The target is a D-alanyl carrier protein from Coriobacteriia.

Target sequence: MVERISAGELEARMLDLMEEVCEDAAVRDHRDDDLFESGMLDSMAAVELLVGIEDEFGVSIAPTELPREEMNTVNKIIAQVASRL

Starting nanobody sequence: QVQLQESGGGLVQPGGSLRLSCAASGFRSDHIILGWVRQAPGEGREWVSAIRLRTGTTYYADSVKGRFTIARDNVKNTLYLLMDSLKSDDTAVYYCARLFKRGGRIEISDDYWGQGTQVTVSS

Here is the predicted structure of the unmutated complex.
Amino acid sequence: MVERISAGELEARMLDLMEEVCEDAAVRDHRDDDLFESGMLDSMAAVELLVGIEDEFGVSIAPTELPREEMNTVNKIIAQVASRL
Amino acid sequence: QVQLQESGGGLVQPGGSLRLSCAASGFRSDHIILGWVRQAPGEGREWVSAIRLRTGTTYYADSVKGRFTIARDNVKNTLYLLMDSLKSDDTAVYYCARLFKRGGRIEISDDYWGQGTQVTVSS
Repeated sequence: MVERISAGELEARMLDLMEEVCEDAAVRDHRDDDLFESGMLDSMAAVELLVGIEDEFGVSIAPTELPREEMNTVNKIIAQVASRL
Repeated sequence: QVQLQESGGGLVQPGGSLRLSCAASGFRSDHIILGWVRQAPGEGREWVSAIRLRTGTTYYADSVKGRFTIARDNVKNTLYLLMDSLKSDDTAVYYCARLFKRGGRIEISDDYWGQGTQVTVSS
């Protein structure tokens, strides 16, 4: 248990991180909306998010590793992190 | 579990100063905003000042800008509100609370509140 994060704990911590990076709690309410098209996330903030993910969870995703459409919503980002734990 | 405990309130004359403290513990992440909310008799709750714990970014309501200063001591996990140039309409119970930013505005939430400390500014 201490070595693994539950799905619920991952979700809660990811939402806190994404709210901070996007500077808007609306990310909590619009889980399947495209973050780039809505303007909630830009290229610089996306890099900050990847750094935050590595700091928080030890998961490394390079900026060029995935096409944007594979990480363009809250739910997709959580799933990508979950798959690398 | 999250715990927030305020202290430092009291009675002060107009133009006076006070420092409020909030001992904060039990948060699992520092990707949050903490701050101060006040409630005067017969009025709704009003956020006063806030700080992002990880980055140190501060926010102030227009009514207190230039008079109040929010600060955090990371070693002691303590949040401070330094109140200068106090006015009678600053009289309120002051709460330490978890806040959010939504649509460019600081929002008060129902999560994680302290018990409050009374500040009374009276001539």

All structures and outcomes here are computer predictions, not measurements, and real binding may differ.

Round 1 tries H31E+G103S, and the result is a poorer predicted binder. In the parent, the best design so far, H31 in the binder's CDR1 loop lies against target D16, L17 and E20 and hydrogen bonds to E20 and E56. G103, in CDR3, bonds through its backbone to target D24. The variant cannot be placed reliably on the target. A glutamate among three acidic residues is probably repelled, though the serine may share the blame.

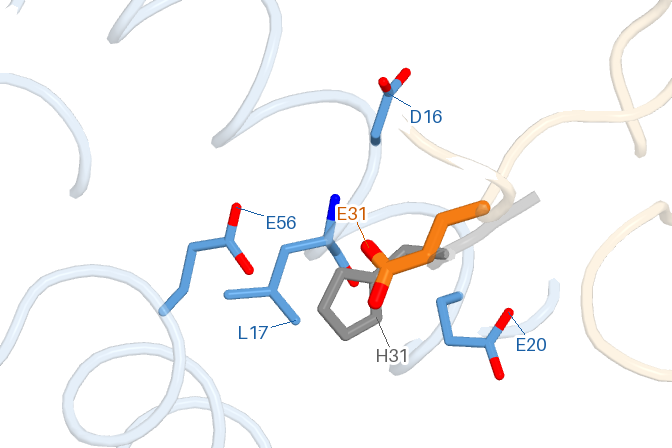
H31E beside target D16, L17, E20 and E56, with the old side chain in gray, the new one in orange and the target's residues in blue. Throughout, dashed lines are the polar contacts of just the one model drawn; the text counts only contacts that most of the models share.

In round 2, R54T+K101N is predicted to bind worse. The parent's R54, in CDR2, rests on target E20 and forms a salt bridge with it, while K101 in CDR3 makes a backbone-to-backbone hydrogen bond with target A25. The new contacts are uncertain. Threonine cannot make a salt bridge, and losing two positive charges is plausibly costly against so acidic a surface.

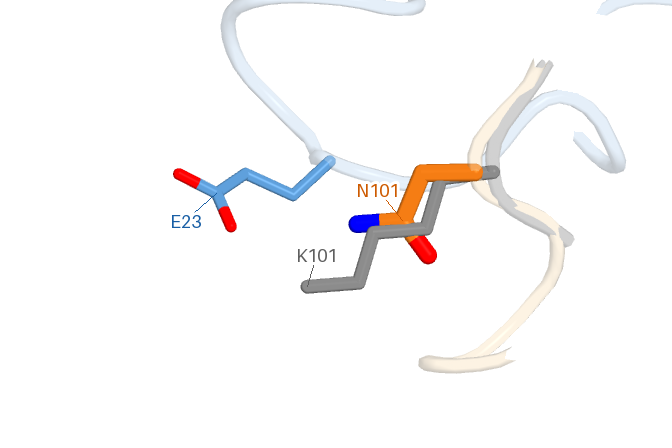
K101N near target E23, overlaid on the parent's pose.

Round 3 brings S29Y in CDR1, and predicted affinity is lower. The serine only grazes target D16 and E56, and the tyrosine variant has no dependable binding position. There may be too little room here for a large ring.

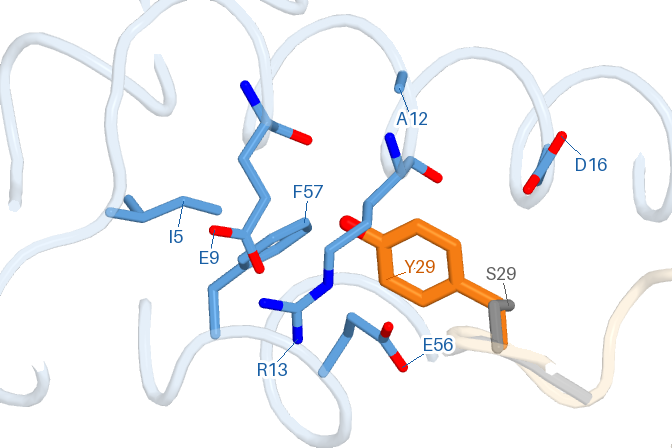
S29Y overlaid on the parent's pose, with target residues including R13, D16 and E56.

With H31R+R52H, round 4 gives a design expected to be a weaker binder. It replaces the histidine that bonds to target E20 and E56, along with a CDR2 arginine at the edge of target E19, E20 and E23. No clear complex emerges. Even a loosely placed arginine may offer useful attraction to that acidic patch, but this round cannot separate the two mutations.

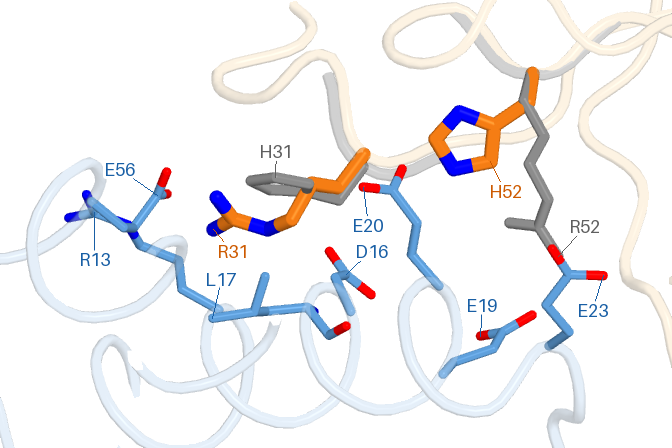
H31R+R52H overlaid on the parent's pose, near target D16, E19, E20, E23 and E56.

Round 5 returns to binder position 29 with S29G, which is predicted to be harmful. The side chain that brushed target D16 and E56 is gone, and the binder's placement becomes uncertain. Since both a larger and a smaller residue fare worse, serine may suit the shape of this loop.

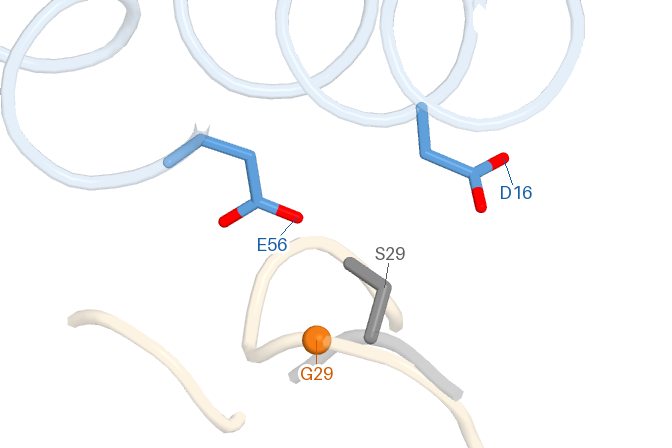
S29G overlaid on the parent's pose, beside target D16 and E56.

I32V, in round 6, makes a better predicted binder and becomes the new parent. This CDR1 residue loses one carbon but keeps its branch next to the backbone. Isoleucine and valine both make only glancing contact with target D16 and E20, so the contacts do not explain the gain.

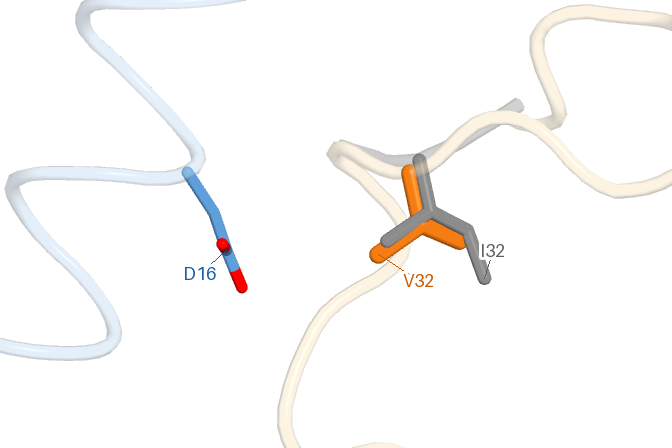
I32V next to target D16.

Round 7 tests R102G, and predicted affinity is far lower. In the parent, this CDR3 arginine leans on target A25 and makes a salt bridge with D29. The variant finds no convincing position on the target. Glycine has no side chain for either job, and it may also loosen the loop.

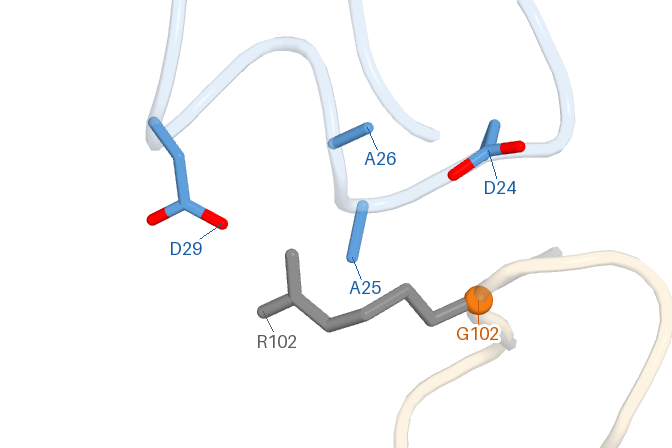
R102G overlaid on the parent's pose, with target D24, A25, A26 and D29.

Round 8 swaps two neighbors, K101R+R102K, and the design is predicted to bind far worse. In the current parent, K101 has a salt bridge to target E23 as well as its backbone bond to A25, and R102 pairs with target D29. The swap preserves net charge, yet leaves no reliable pose. That suggests the reach and shape of one or both side chains matter too.

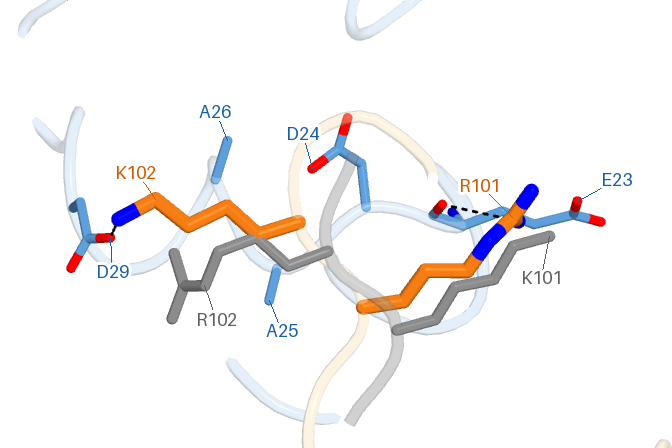
K101R+R102K alongside target E23, D24, A25, A26 and D29.

G103K, in round 9, is predicted to be harmless, with about the same result as the parent. The hydrogen bond to target D24 comes from the binder's backbone, so lysine can make it just as glycine does. The added charge gains no salt bridge, and the parent keeps G103.

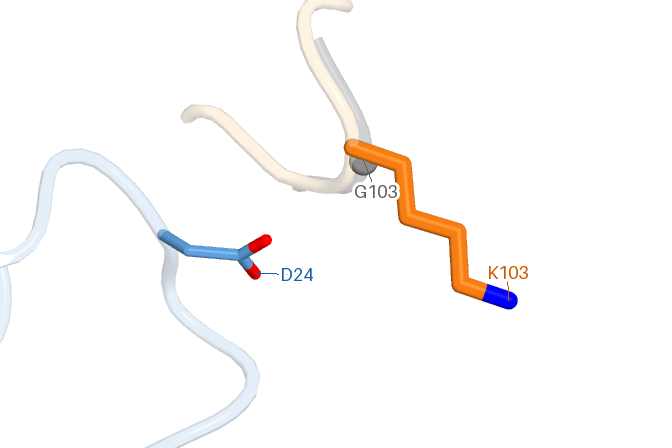
G103K beside target D24.

In round 10, H31K+R52K is a far poorer predicted binder. It removes the histidine's ring from target D16, L17 and E20 and replaces the arginine skirting E20 and E23. Where the lysines would sit is unclear, because the whole complex is uncertain. Offering positive charge to an acidic patch is apparently not enough.

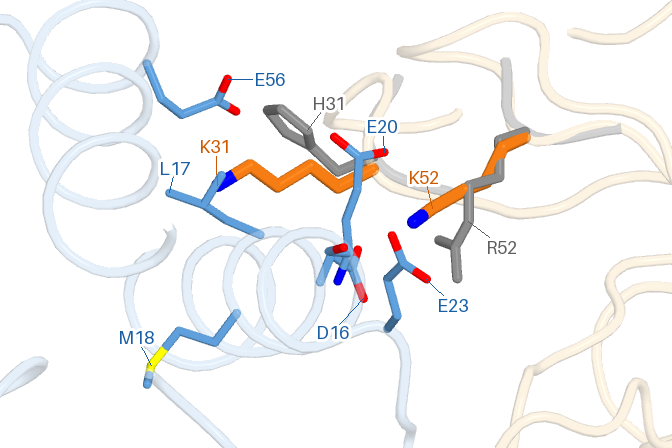
H31K+R52K overlaid on the parent's pose, near target D16, L17, E20, E23 and E56.

Round 11 reverses a charge in CDR1 with R28E, giving a design expected to be a much weaker binder. The binder's R28 lies against target R13, so an acid might seem a natural partner, but the variant has no well-defined pose. Glutamate may lack the broad face needed for that packing, and target E9 is a possible source of repulsion.

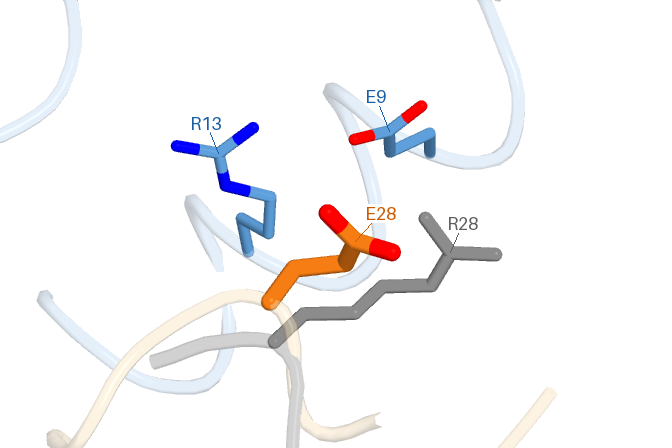
The binder's R28E with target E9 and R13.

R98Q follows in round 12 and is predicted to be very harmful. R98, in CDR3, forms a salt bridge with target D16, although it also sits near the like charge of the target's R28. Neutral glutamine would remove both interactions, and the variant cannot be positioned with confidence. The salt bridge seems to be worth more than the repulsion costs.

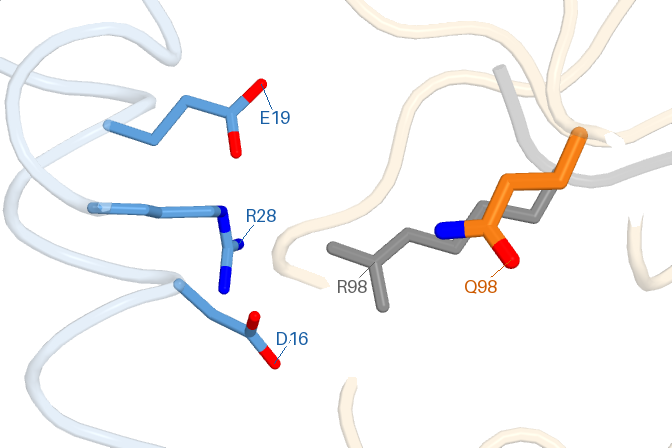
R98Q among target D16, E19 and R28.

Predicted affinity is far lower with F100V in round 13. The phenylalanine ring in CDR3 rests across target E19, A25 and R28, a reminder that charged side chains also offer carbon surfaces for packing. No trustworthy complex forms with valine, which is probably too short to span them.

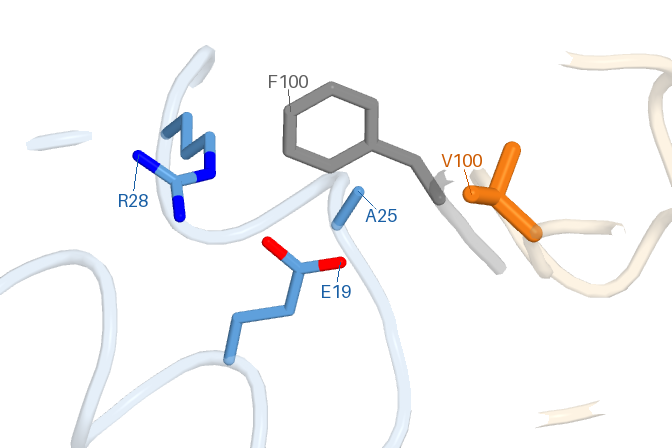
F100V facing target E19, A25 and R28.

Round 14 tries R28Y in the binder, which is predicted to bind better. Where arginine touched only target R13, tyrosine lies against E9, A12 and R13, covering a turn of helix. A flat, uncharged ring plausibly suits this mixed stretch because neither the acid nor the base repels it. R28Y joins I32V in the parent.

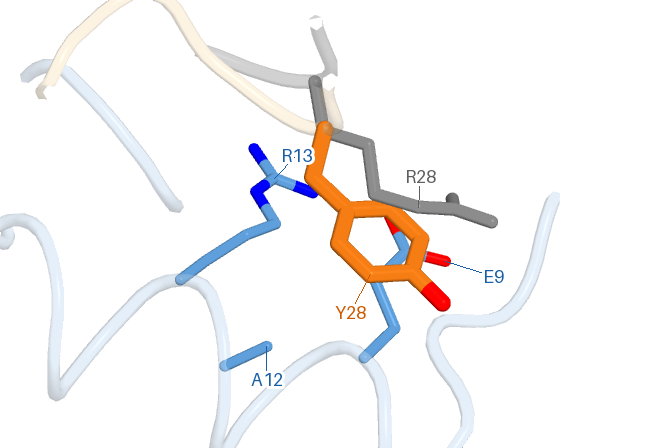
The binder's R28Y with target E9, A12 and R13.

In round 15, H31R+F100Y is expected to be a stronger binder, and both mutations are carried forward. R31 keeps the histidine's packing against target D16, L17 and E20, and makes salt bridges with E20 and E56 where there were hydrogen bonds. Y100 covers target E19, A25 and R28, just as phenylalanine did. The salt bridges are a tempting explanation, but neither mutation is tested alone. H31R also appeared in round 4, so that loss may reflect R52H or the different parent.

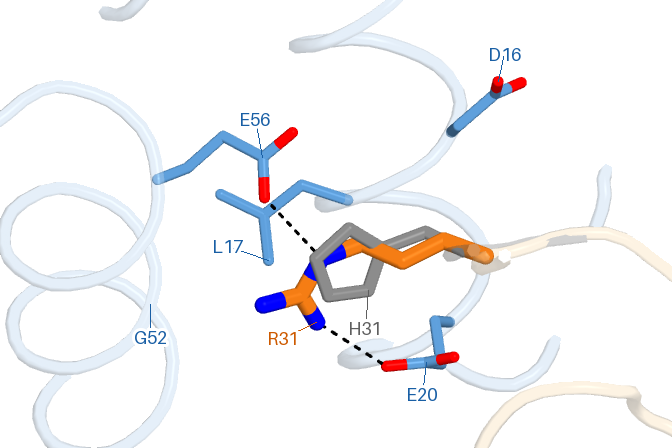
H31R among target D16, L17, E20, G52 and E56.

Y100R, in round 16, is predicted to bind far worse. Arginine still contacts target A25 and R28 and gains a salt bridge with E19, but it puts a positive charge beside the target's R28. Repulsion and the loss of the ring likely outweigh the new bridge. Together with the valine result, this points to an aromatic residue at position 100.

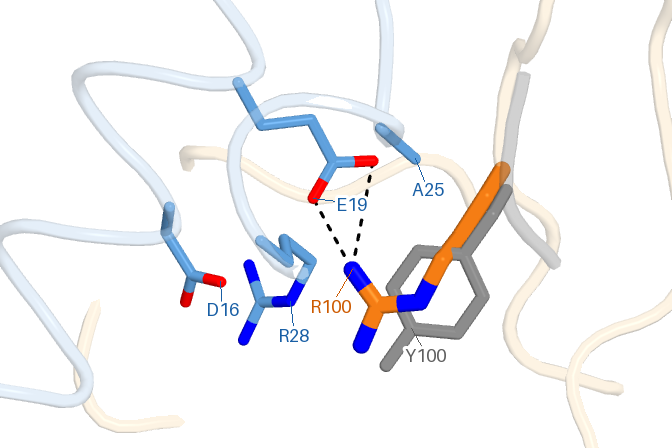
Y100R with target D16, E19, A25 and R28.

Round 17 makes V32L, a far poorer predicted binder. Valine lightly brushes target D16, whereas leucine has no consistent contact, and the binder's Y100 also loses its packing against target E19. With valine ahead of both isoleucine and leucine, this position may need a compact side chain that lets the surrounding loops settle.

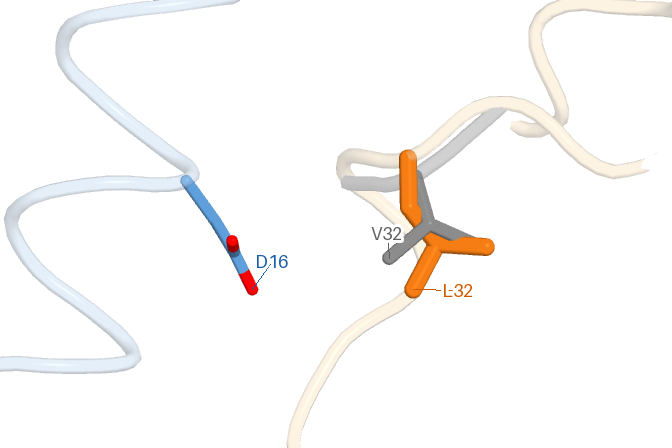
V32L near target D16.

Round 18 combines Y28F+R31Y, and predicted affinity is much lower. The first mutation removes the hydroxyl from the ring lying on target E9, A12 and R13, and the second removes the charge that pairs with E20 and E56. The variant's position on the target is unresolved. Losing the salt bridges seems the likelier cause, though the hydroxyl could also matter.

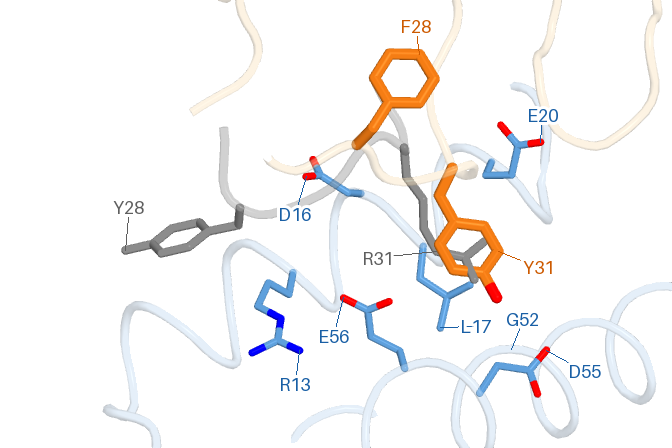
Y28F+R31Y with target residues including R13, D16, L17, E20 and E56.

The best design overall comes from round 15 and carries R28Y+H31R+I32V+F100Y. It is predicted to bind far better than the start, and its interface is modelled with confidence.

Final sequence: QVQLQESGGGLVQPGGSLRLSCAASGFYSDRVILGWVRQAPGEGREWVSAIRLRTGTTYYADSVKGRFTIARDNVKNTLYLLMDSLKSDDTAVYYCARLYKRGGRIEISDDYWGQGTQVTVSS

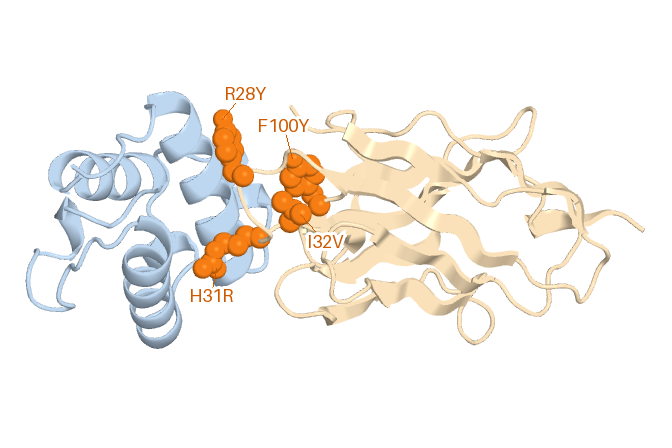
The final complex, with the target in pale blue, the binder in pale orange and the side chains of R28Y+H31R+I32V+F100Y as orange spheres.

Against this largely acidic, helical site, the predictions favor well-placed arginines on the binder: R31 for target E20 and E56, R54 for E20, R98 for D16 and E19, and R102 for D29. Where the target mixes an acid, an alanine and an arginine, they favor aromatic rings, with binder Y28 on target E9, A12 and R13, and binder Y100 on target E19, A25 and R28. Binder positions 101 and 103 add backbone hydrogen bonds to target A25 and D24, and 103 accepts lysine as well as glycine. At the binder's margins, the preference is for serine at 29 and a compact valine at 32.

The predictions argue against acids at binder position 28 and probably 31, against removing the salt-bridging arginines, and against giving up the ring at 100. They also give reason for caution in exchanging lysine and arginine, since this target appears to reward the shape and placement of a charge as well as its sign.